# Side-chain swaps in a minibinder against a bifunctional nuclease family protein

The target was a bifunctional nuclease family protein from a Chloroflexota bacterium, possibly a single domain of it.

Target sequence: MVRCVVESLRQHPDTKQNAVLLKDASGAVLPIMIGPDTASAIAGALTGNKSERPLTHDLLLSAFEKLGVRVARVGITGFVPFNDPKQTGGVFYATLYLERESERIEVDSRPSDAIALAVRTGAPIDVDDAIFAKSSVKPAV

Starting binder sequence: QPPYSPEMAKKIRAQLRGIMRFAREIGDKDLEARARKVYNDKGANLFAADILQEDVEAKRKAMQ

In silico complex, binder last:
Amino acid sequence: MVRCVVESLRQHPDTKQNAVLLKDASGAVLPIMIGPDTASAIAGALTGNKSERPLTHDLLLSAFEKLGVRVARVGITGFVPFNDPKQTGGVFYATLYLERESERIEVDSRPSDAIALAVRTGAPIDVDDAIFAKSSVKPAV
Amino acid sequence: QPPYSPEMAKKIRAQLRGIMRFAREIGDKDLEARARKVYNDKGANLFAADILQEDVEAKRKAMQ
């Protein structure tokens, strides 16, 4: 697993698609495409601005707290490329690693939701070694 | 994310070929290798190509 932080959010000027950029210790960046609603949720949490919706992620964490569940970490743990040799890209999958007392619970998640929870809780973000090695981009030094 | 249109996938690949060509012209083996990696990678997306393109633009500006 490669430990990452959220570097930034981007919106592509032409397509208006959104991505969250995850950065490792070397400065290599993995861009993960996300929807606009979860982009707003992550942006709000990063800036500390609570005026933007996301009641859903806050509600989920309130429910976890009441149930004695904590977010121990999140992981980008799967990637499925599109099945077409003329295509590029694919779908990333995430895992929430939850704990209750000594019980460990894994929940499948969209990367956007997992990252939104990680930013709110301070939980570490990890990326599978093979996924990061394959799909990350190292910007110029 | 849904697949890119054939036109968009072709544009992404063409952008990466242009980046590799620029890197060869200026003798930047690191930039060429990074662009080739993304070009060959099924996981590449529009933002990966754009990040490398920003590097190209910065290098062009530094050469002025």
């Amino acid at each position: 697993m490669v430990r990452c932080v959220v570097e930034s959010l981007r919106q592509h000027p032409d397509t208006k698609q959104n991505a969250v950029l995850l950065k490792d210790a070397s400065g290599a960046v993995l861009p993960i495409m996300i929807g606009p609603d979860t982009a707003s949720a992550i942006a709000g949490a990063l800036t500390g601005n609570k005026s933007e919706r996301p009641l859903t992620h806050d509600l989920l964490l309130s429910a976890f707290e009441k149930l004695g569940v904590r977010v121990a970490r999140v992981g980008i743990t799967g990637f499925v490329p599109f099945n077409d040799p003329k295509q590029t890209g694919g779908v990333f999958y995430a895992t929430l690693y939850l704990e209750r007392e000594s019980e460990r619970i894994e929940v499948d998640s969209r990367p956007s939701d997992a990252i939104a929870l990680a930013v709110r809780t301070g939980a570490p973000i990890d990326v599978d070694d093979a996924i990061f090695a394959k799909s990350s981009v190292k910007p110029a030094v | 994310q849904p697949p890119y249109s054939p036109e968009m996938a072709k544009k992404i690949r063409a952008q990466l070929r242009g980046i590799m060509r620029f890197a060869r012209e200026i003798g930047d083996k690191d930039l060429e290798a990074r662009a080739r990696k993304v070009y060959n990678d099924k996981g590449a997306n529009l933002f990966a190509a754009d990040i490398l393109q920003e590097d190209v633009e910065a290098k062009r500006k530094a050469m002025q």

All structures and effects on binding described here were predicted by computation, and none was measured.

## The binder's central loop and flanking contacts

The first trial, R13->Q + K42->I in the binder, was computed to be unfavorable. Binder R13, in helix 1, had hydrogen-bonded to the backbone of target K86. Binder K42, in the central loop between helices 2 and 3, had rested on target P81 and bonded to the backbones of D84 and G89. The variant could not be placed reliably. Losing the side-chain bonds may have hurt, and the starting sequence remained the working design.

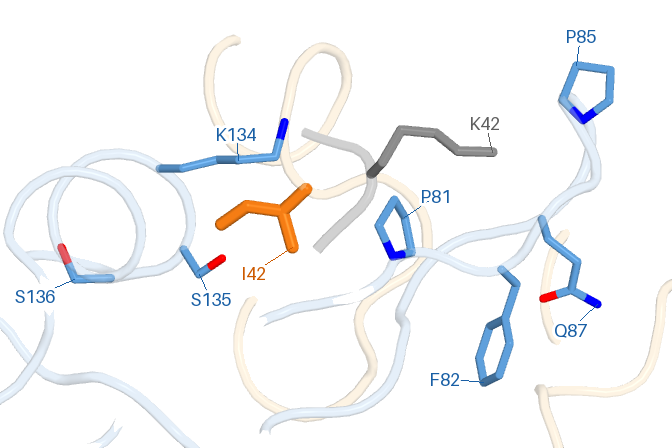
Binder K42->I overlaid on the earlier pose, with the old side chain gray, the new one orange and target residues, including P81, F82 and P85, blue. These views use one predicted model apiece and draw its polar contacts as dashes; the text counts only contacts that most of the models share.

K37->M + L52->M was also unfavorable in the prediction. In binder helix 2, K37 had touched target K134 and bonded to the backbones of A133 and S136, while L52 in helix 3 lay against target V137. Methionine cannot donate lysine's hydrogen bonds, a possible cost, although the new pose was too uncertain to tell.

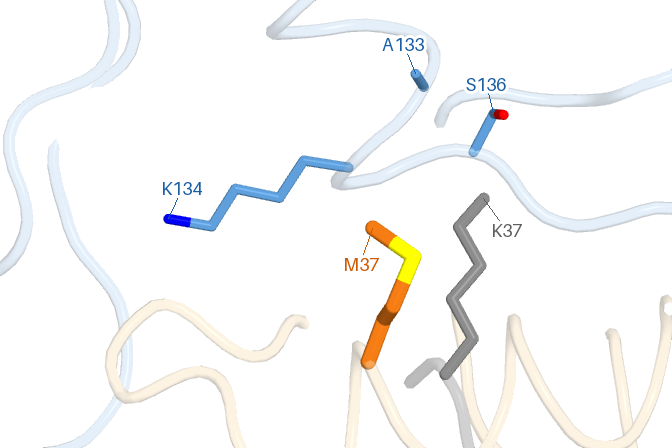
Binder K37->M with target A133, K134 and S136.

The calculation went against Q1->V + A44->Y. Binder Q1 had contacted target M33, and the backbone of binder A44 had bonded to target T88 and G89. No dependable pose emerged. A bulky tyrosine may fit poorly where two backbones meet, but its effect was not isolated.

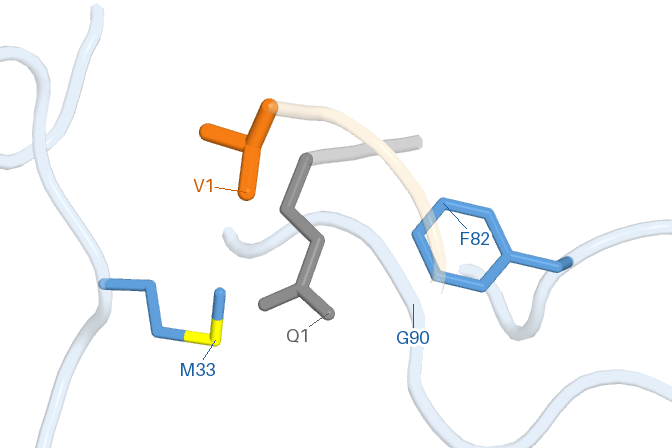
Binder Q1->V with target M33, F82 and G90.

## Helix 3 and the binder's loops

F47->L + D50->T was computed to be strongly unfavorable. From helix 3, binder F47 had nestled among target R10, H12, Q17, N18, A19, P31 and M33, and binder D50 had hydrogen-bonded to target H12. The smaller replacements perhaps could neither fill that site nor reach the histidine, though their positions were unresolved.

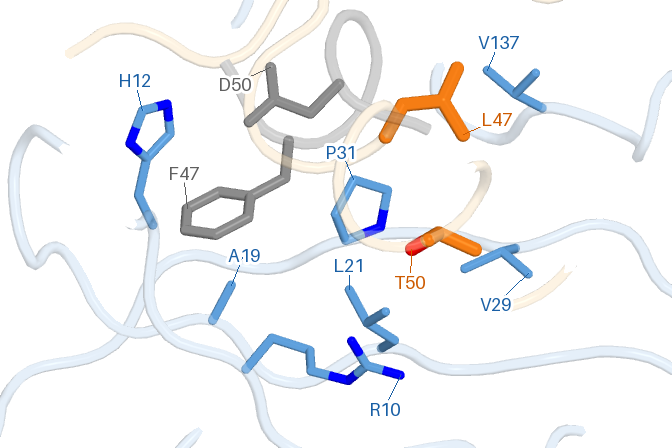
Binder F47->L + D50->T with target residues including R10, H12, A19 and P31.

A strongly unfavorable prediction also followed P2->L + D55->L. Binder P2, in the N-terminal loop, had only grazed target F82, and binder D55 in helix 3 had leaned on target A140. These modest contacts did not explain so large a loss, and the variant gave no trustworthy pose.

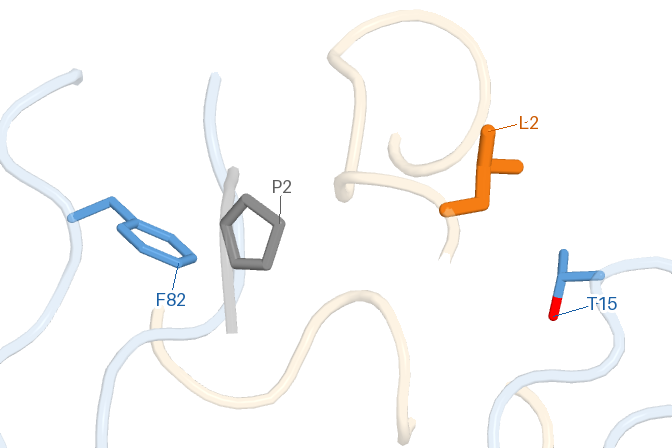
Binder P2->L overlaid on the earlier pose, with target T15 and F82.

S5->Q + K42->Y was modelled as unfavorable, with the binder's placement uncertain. Binder S5 had hardly met target Q87, whereas binder K42 had engaged target P81, D84 and G89. A second setback involving this lysine suggested that it mattered, but both trials included another swap.

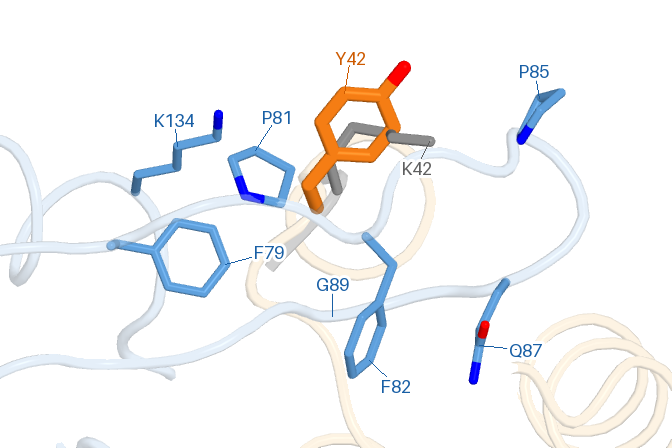
Binder K42->Y with target residues including F79, P81, F82 and G89.

On its own, N45->F was computed to be unfavorable. This asparagine in the binder's central loop had hydrogen-bonded to the backbone of target P31. A phenyl ring cannot do so and needs more room. Either could account for the result, as no reliable structure distinguished them.

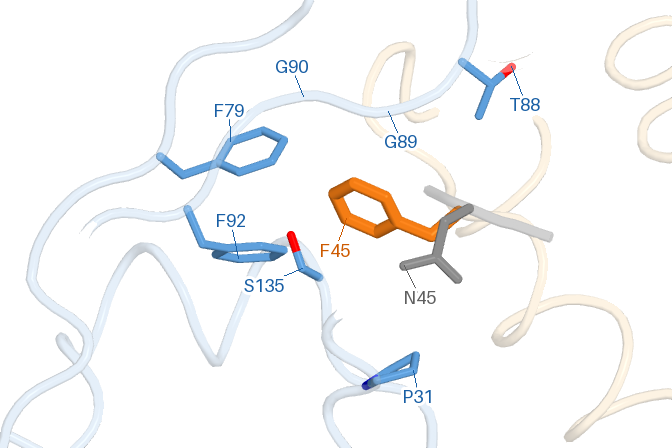
Binder N45->F with target residues including P31, F79 and F92.

D55->E was computed to be strongly favorable and entered the working design. The longer side chain only brushed target A140, where aspartate had packed. In helix 2, binder R34 now lay against target A140, and binder D30 gained contact with target V141 and a bond to its backbone. Binder K37 lost its packing against target K134. The benefit may thus have been indirect, with helix 2 settling closer to the target's C-terminal tail.

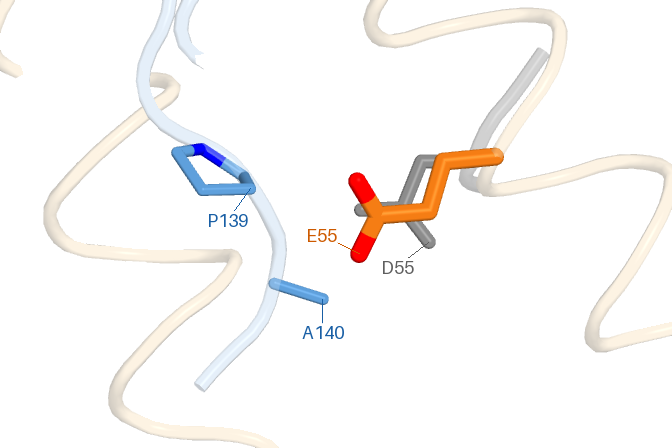
Binder D55->E with target P139 and A140.

L46->Q came out about neutral in the calculation and was not kept. At the start of binder helix 3, glutamine preserved leucine's contact with target H12 and added hydrogen bonds to target H12, T15 and Q17. Polar groups give up bonds to water as they enter an interface, which may have cancelled the gain.

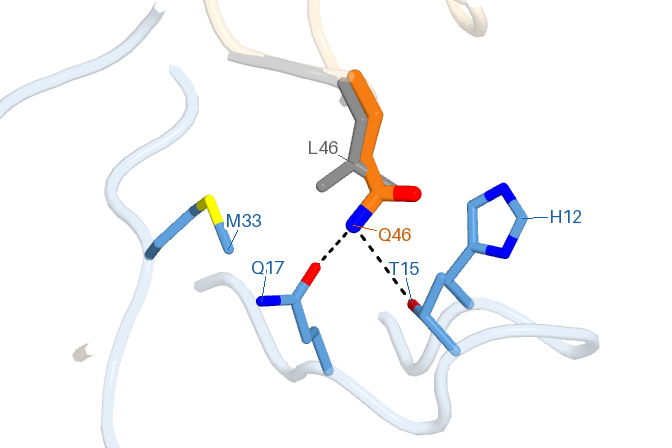
Binder L46->Q with target H12, T15, Q17 and M33.

Y4->L + E55->I was predicted to be unfavorable. Binder Y4 had packed against target M33 and T88 and bonded through its backbone to Q87, all of which leucine merely skimmed. Binder I55 met target P139 and A140, and binder I51 and K37 gained packing on target P139 and K134, respectively. However, the recently acquired contacts of binder D30 and R34 with the target's tail vanished, so the added hydrophobic contact may have been a poor trade.

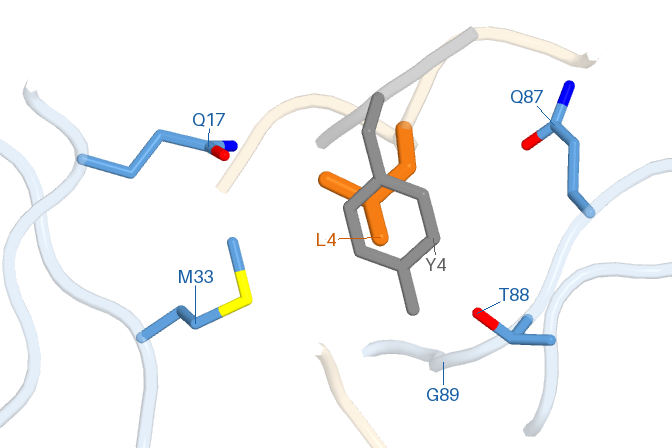
Binder Y4->L with target residues including M33, Q87 and T88.

The computed effect of R60->I was unfavorable. Neither residue, late in binder helix 3, touched the target consistently, yet binder K42 lost its bonds to the backbones of target D84 and Q87. An indirect shift was possible, but the contacts did not reveal how it would arise.

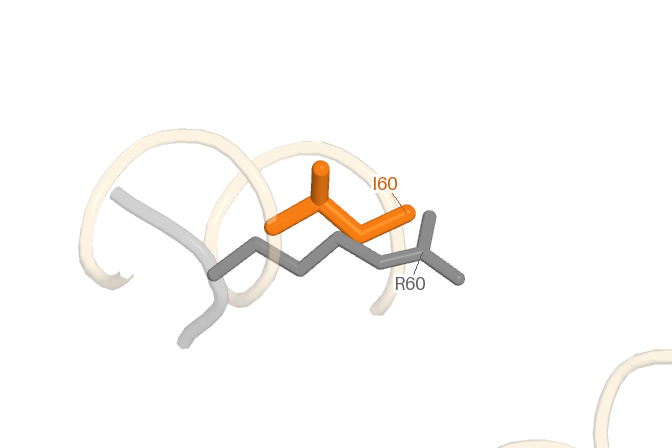
Binder R60->I, with no target residue near enough to draw.

P6->K + F47->D was computed to be strongly unfavorable and left no credible pose. Binder P6 in helix 1 had made only glancing contact with target Q87. The likelier cause was replacing the binder's F47 ring with a small, charged group, ill suited to target A19, P31 and M33.

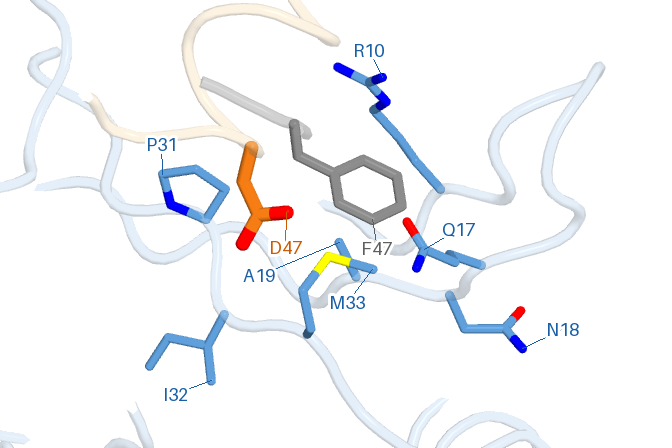
Binder F47->D with target residues including R10, A19, P31 and M33.

## The target's surface around Q87 and S135

Y4->A + A48->Q was computed to be favorable, and both swaps joined the working design. Binder A4 gave up tyrosine's packing on target M33 and T88, along with the backbone bond to Q87. In helix 3, binder A48 had scarcely reached target P31 and V137, whereas glutamine packed against both and bonded to the backbone of target S135. Binder K37 also regained its packing on target K134. The contacts pointed to glutamine, though neither swap was tested alone.

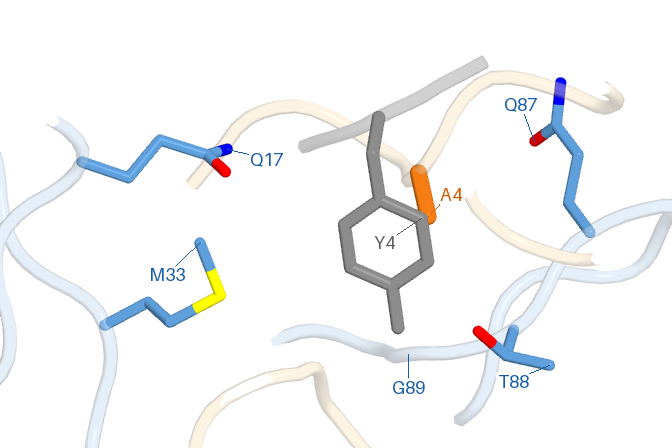
Binder Y4->A with target residues including M33, Q87 and T88.

The prediction for E7->D was essentially neutral, so the working design kept glutamate. Neither acid at this position in binder helix 1 made lasting contact with the target, and the charge was unchanged.

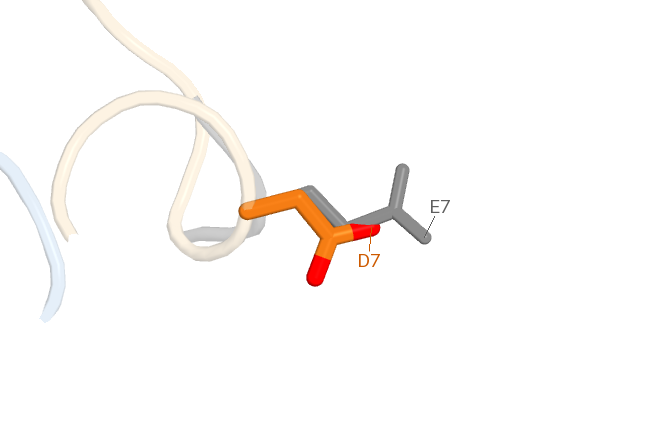
Binder E7->D, with no target residue close enough to show.

P3->H + Q48->L was modelled as strongly unfavorable. Binder H3 kept proline's contact with target F82 but not Q87. Binder L48 still lay against target P31 and V137 but could not bond to S135. Binder A9 and K37 also lost packing on target Q87 and K134, respectively, and binder K42 lost its bond to target D84. This suggested a role for glutamine's polar tip, although removing the rigid proline may have contributed.

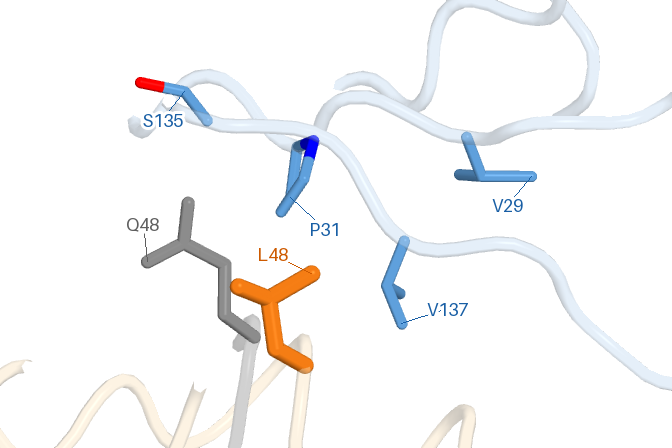
Binder Q48->L with target V29, P31, S135 and V137.

P2->N + D41->F was favorable in the calculation, and both swaps were carried forward. Binder N2, like proline, touched the target only lightly. In the central loop, binder F41 exchanged aspartate's salt bridge with target K134 for packing against target F79, K134 and S135. Binder A4 gained a backbone bond to target Q87, and binder P6 packed there too. Meanwhile, binder M8 left target T15, and binder K37 lost a bond to the backbone of target K134. A ring plausibly suited the target's phenylalanine and the hydrocarbon stem of its lysine, but the credit belonged to the pair of swaps.

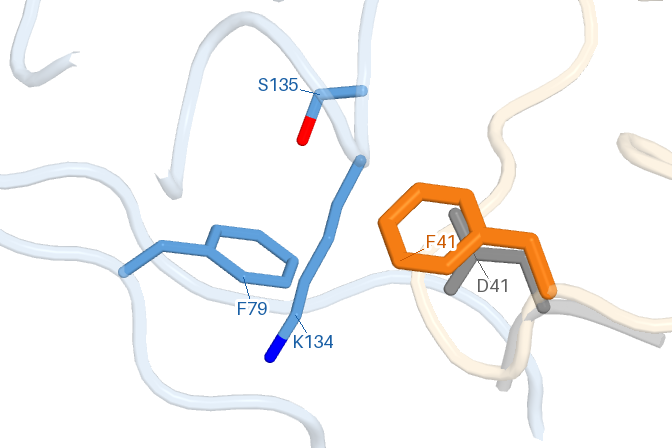
Binder D41->F with target F79, K134 and S135.

F41->M + G43->D was computed to be strongly unfavorable. Binder M41 retained only faint contact with target K134 and S135. Binder D43, replacing a lightly touching glycine, packed on target F79 and G89, made a backbone bond with G89 and formed a salt bridge with K134. However, binder A4, P6 and A9 all lost contacts with target Q87. Losing the ring, glycine's flexibility or both may have outweighed the new bonds.

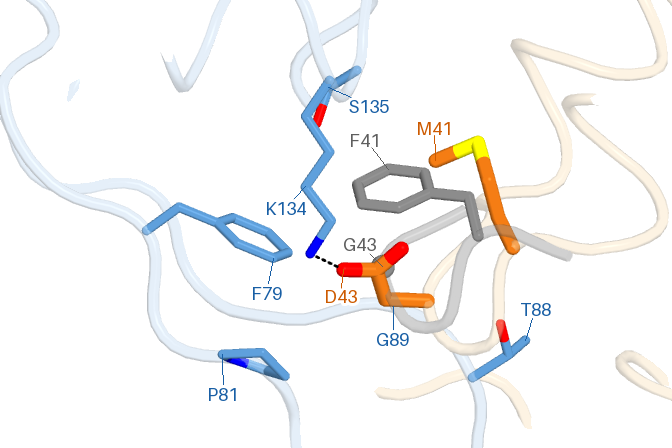
Binder F41->M + G43->D with target residues including F79, G89, K134 and S135.

## The whole interface

The best design carried P2->N + Y4->A + D41->F + A48->Q + D55->E. It was computed to be far more favorable than the start, with a confidently predicted interface.

Final binder sequence: QNPASPEMAKKIRAQLRGIMRFAREIGDKDLEARARKVYNFKGANLFQADILQEEVEAKRKAMQ

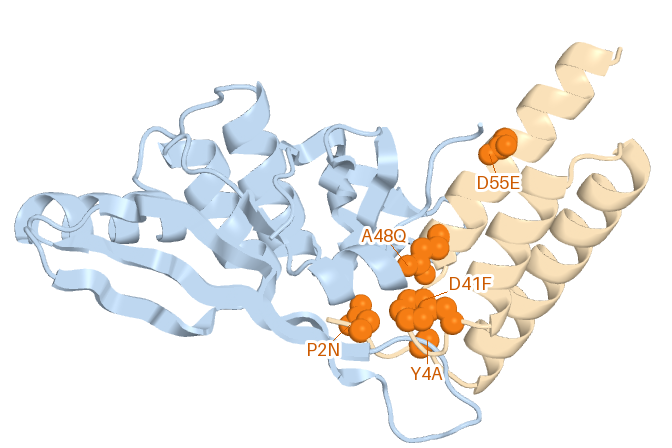
The final complex, with the target pale blue, the binder pale orange and side chains that differ from the start as orange spheres.

The predictions favored a binder whose helix 3 set an aromatic F47 against the target's strands, supported by the acids D50 and E54 at target H12 and R10. Hydrophobic binder residues I51 and L52 covered target V137, and binder Q48 combined packing there with a bond to target S135. Glutamate at binder position 55, the only gain traced to a single swap, accompanied closer contact of binder D30 and R34 with the target's tail.

In the binder's central loop, the preferred design had an aromatic F41, small G43 and A44, and hydrogen-bond donors at K42 and N45. Binder K37 offered another donor nearby, while compact P3, A4, P6 and A9 lined the target's loop from F82 to T88.

The predictions argued against replacing binder F47 with smaller residues, exchanging side chains that bonded to the target's backbone for hydrophobic ones, and making binder positions 55 or 60 hydrophobic. Most of these warnings came from paired swaps, with only N45->F and R60->I tested alone.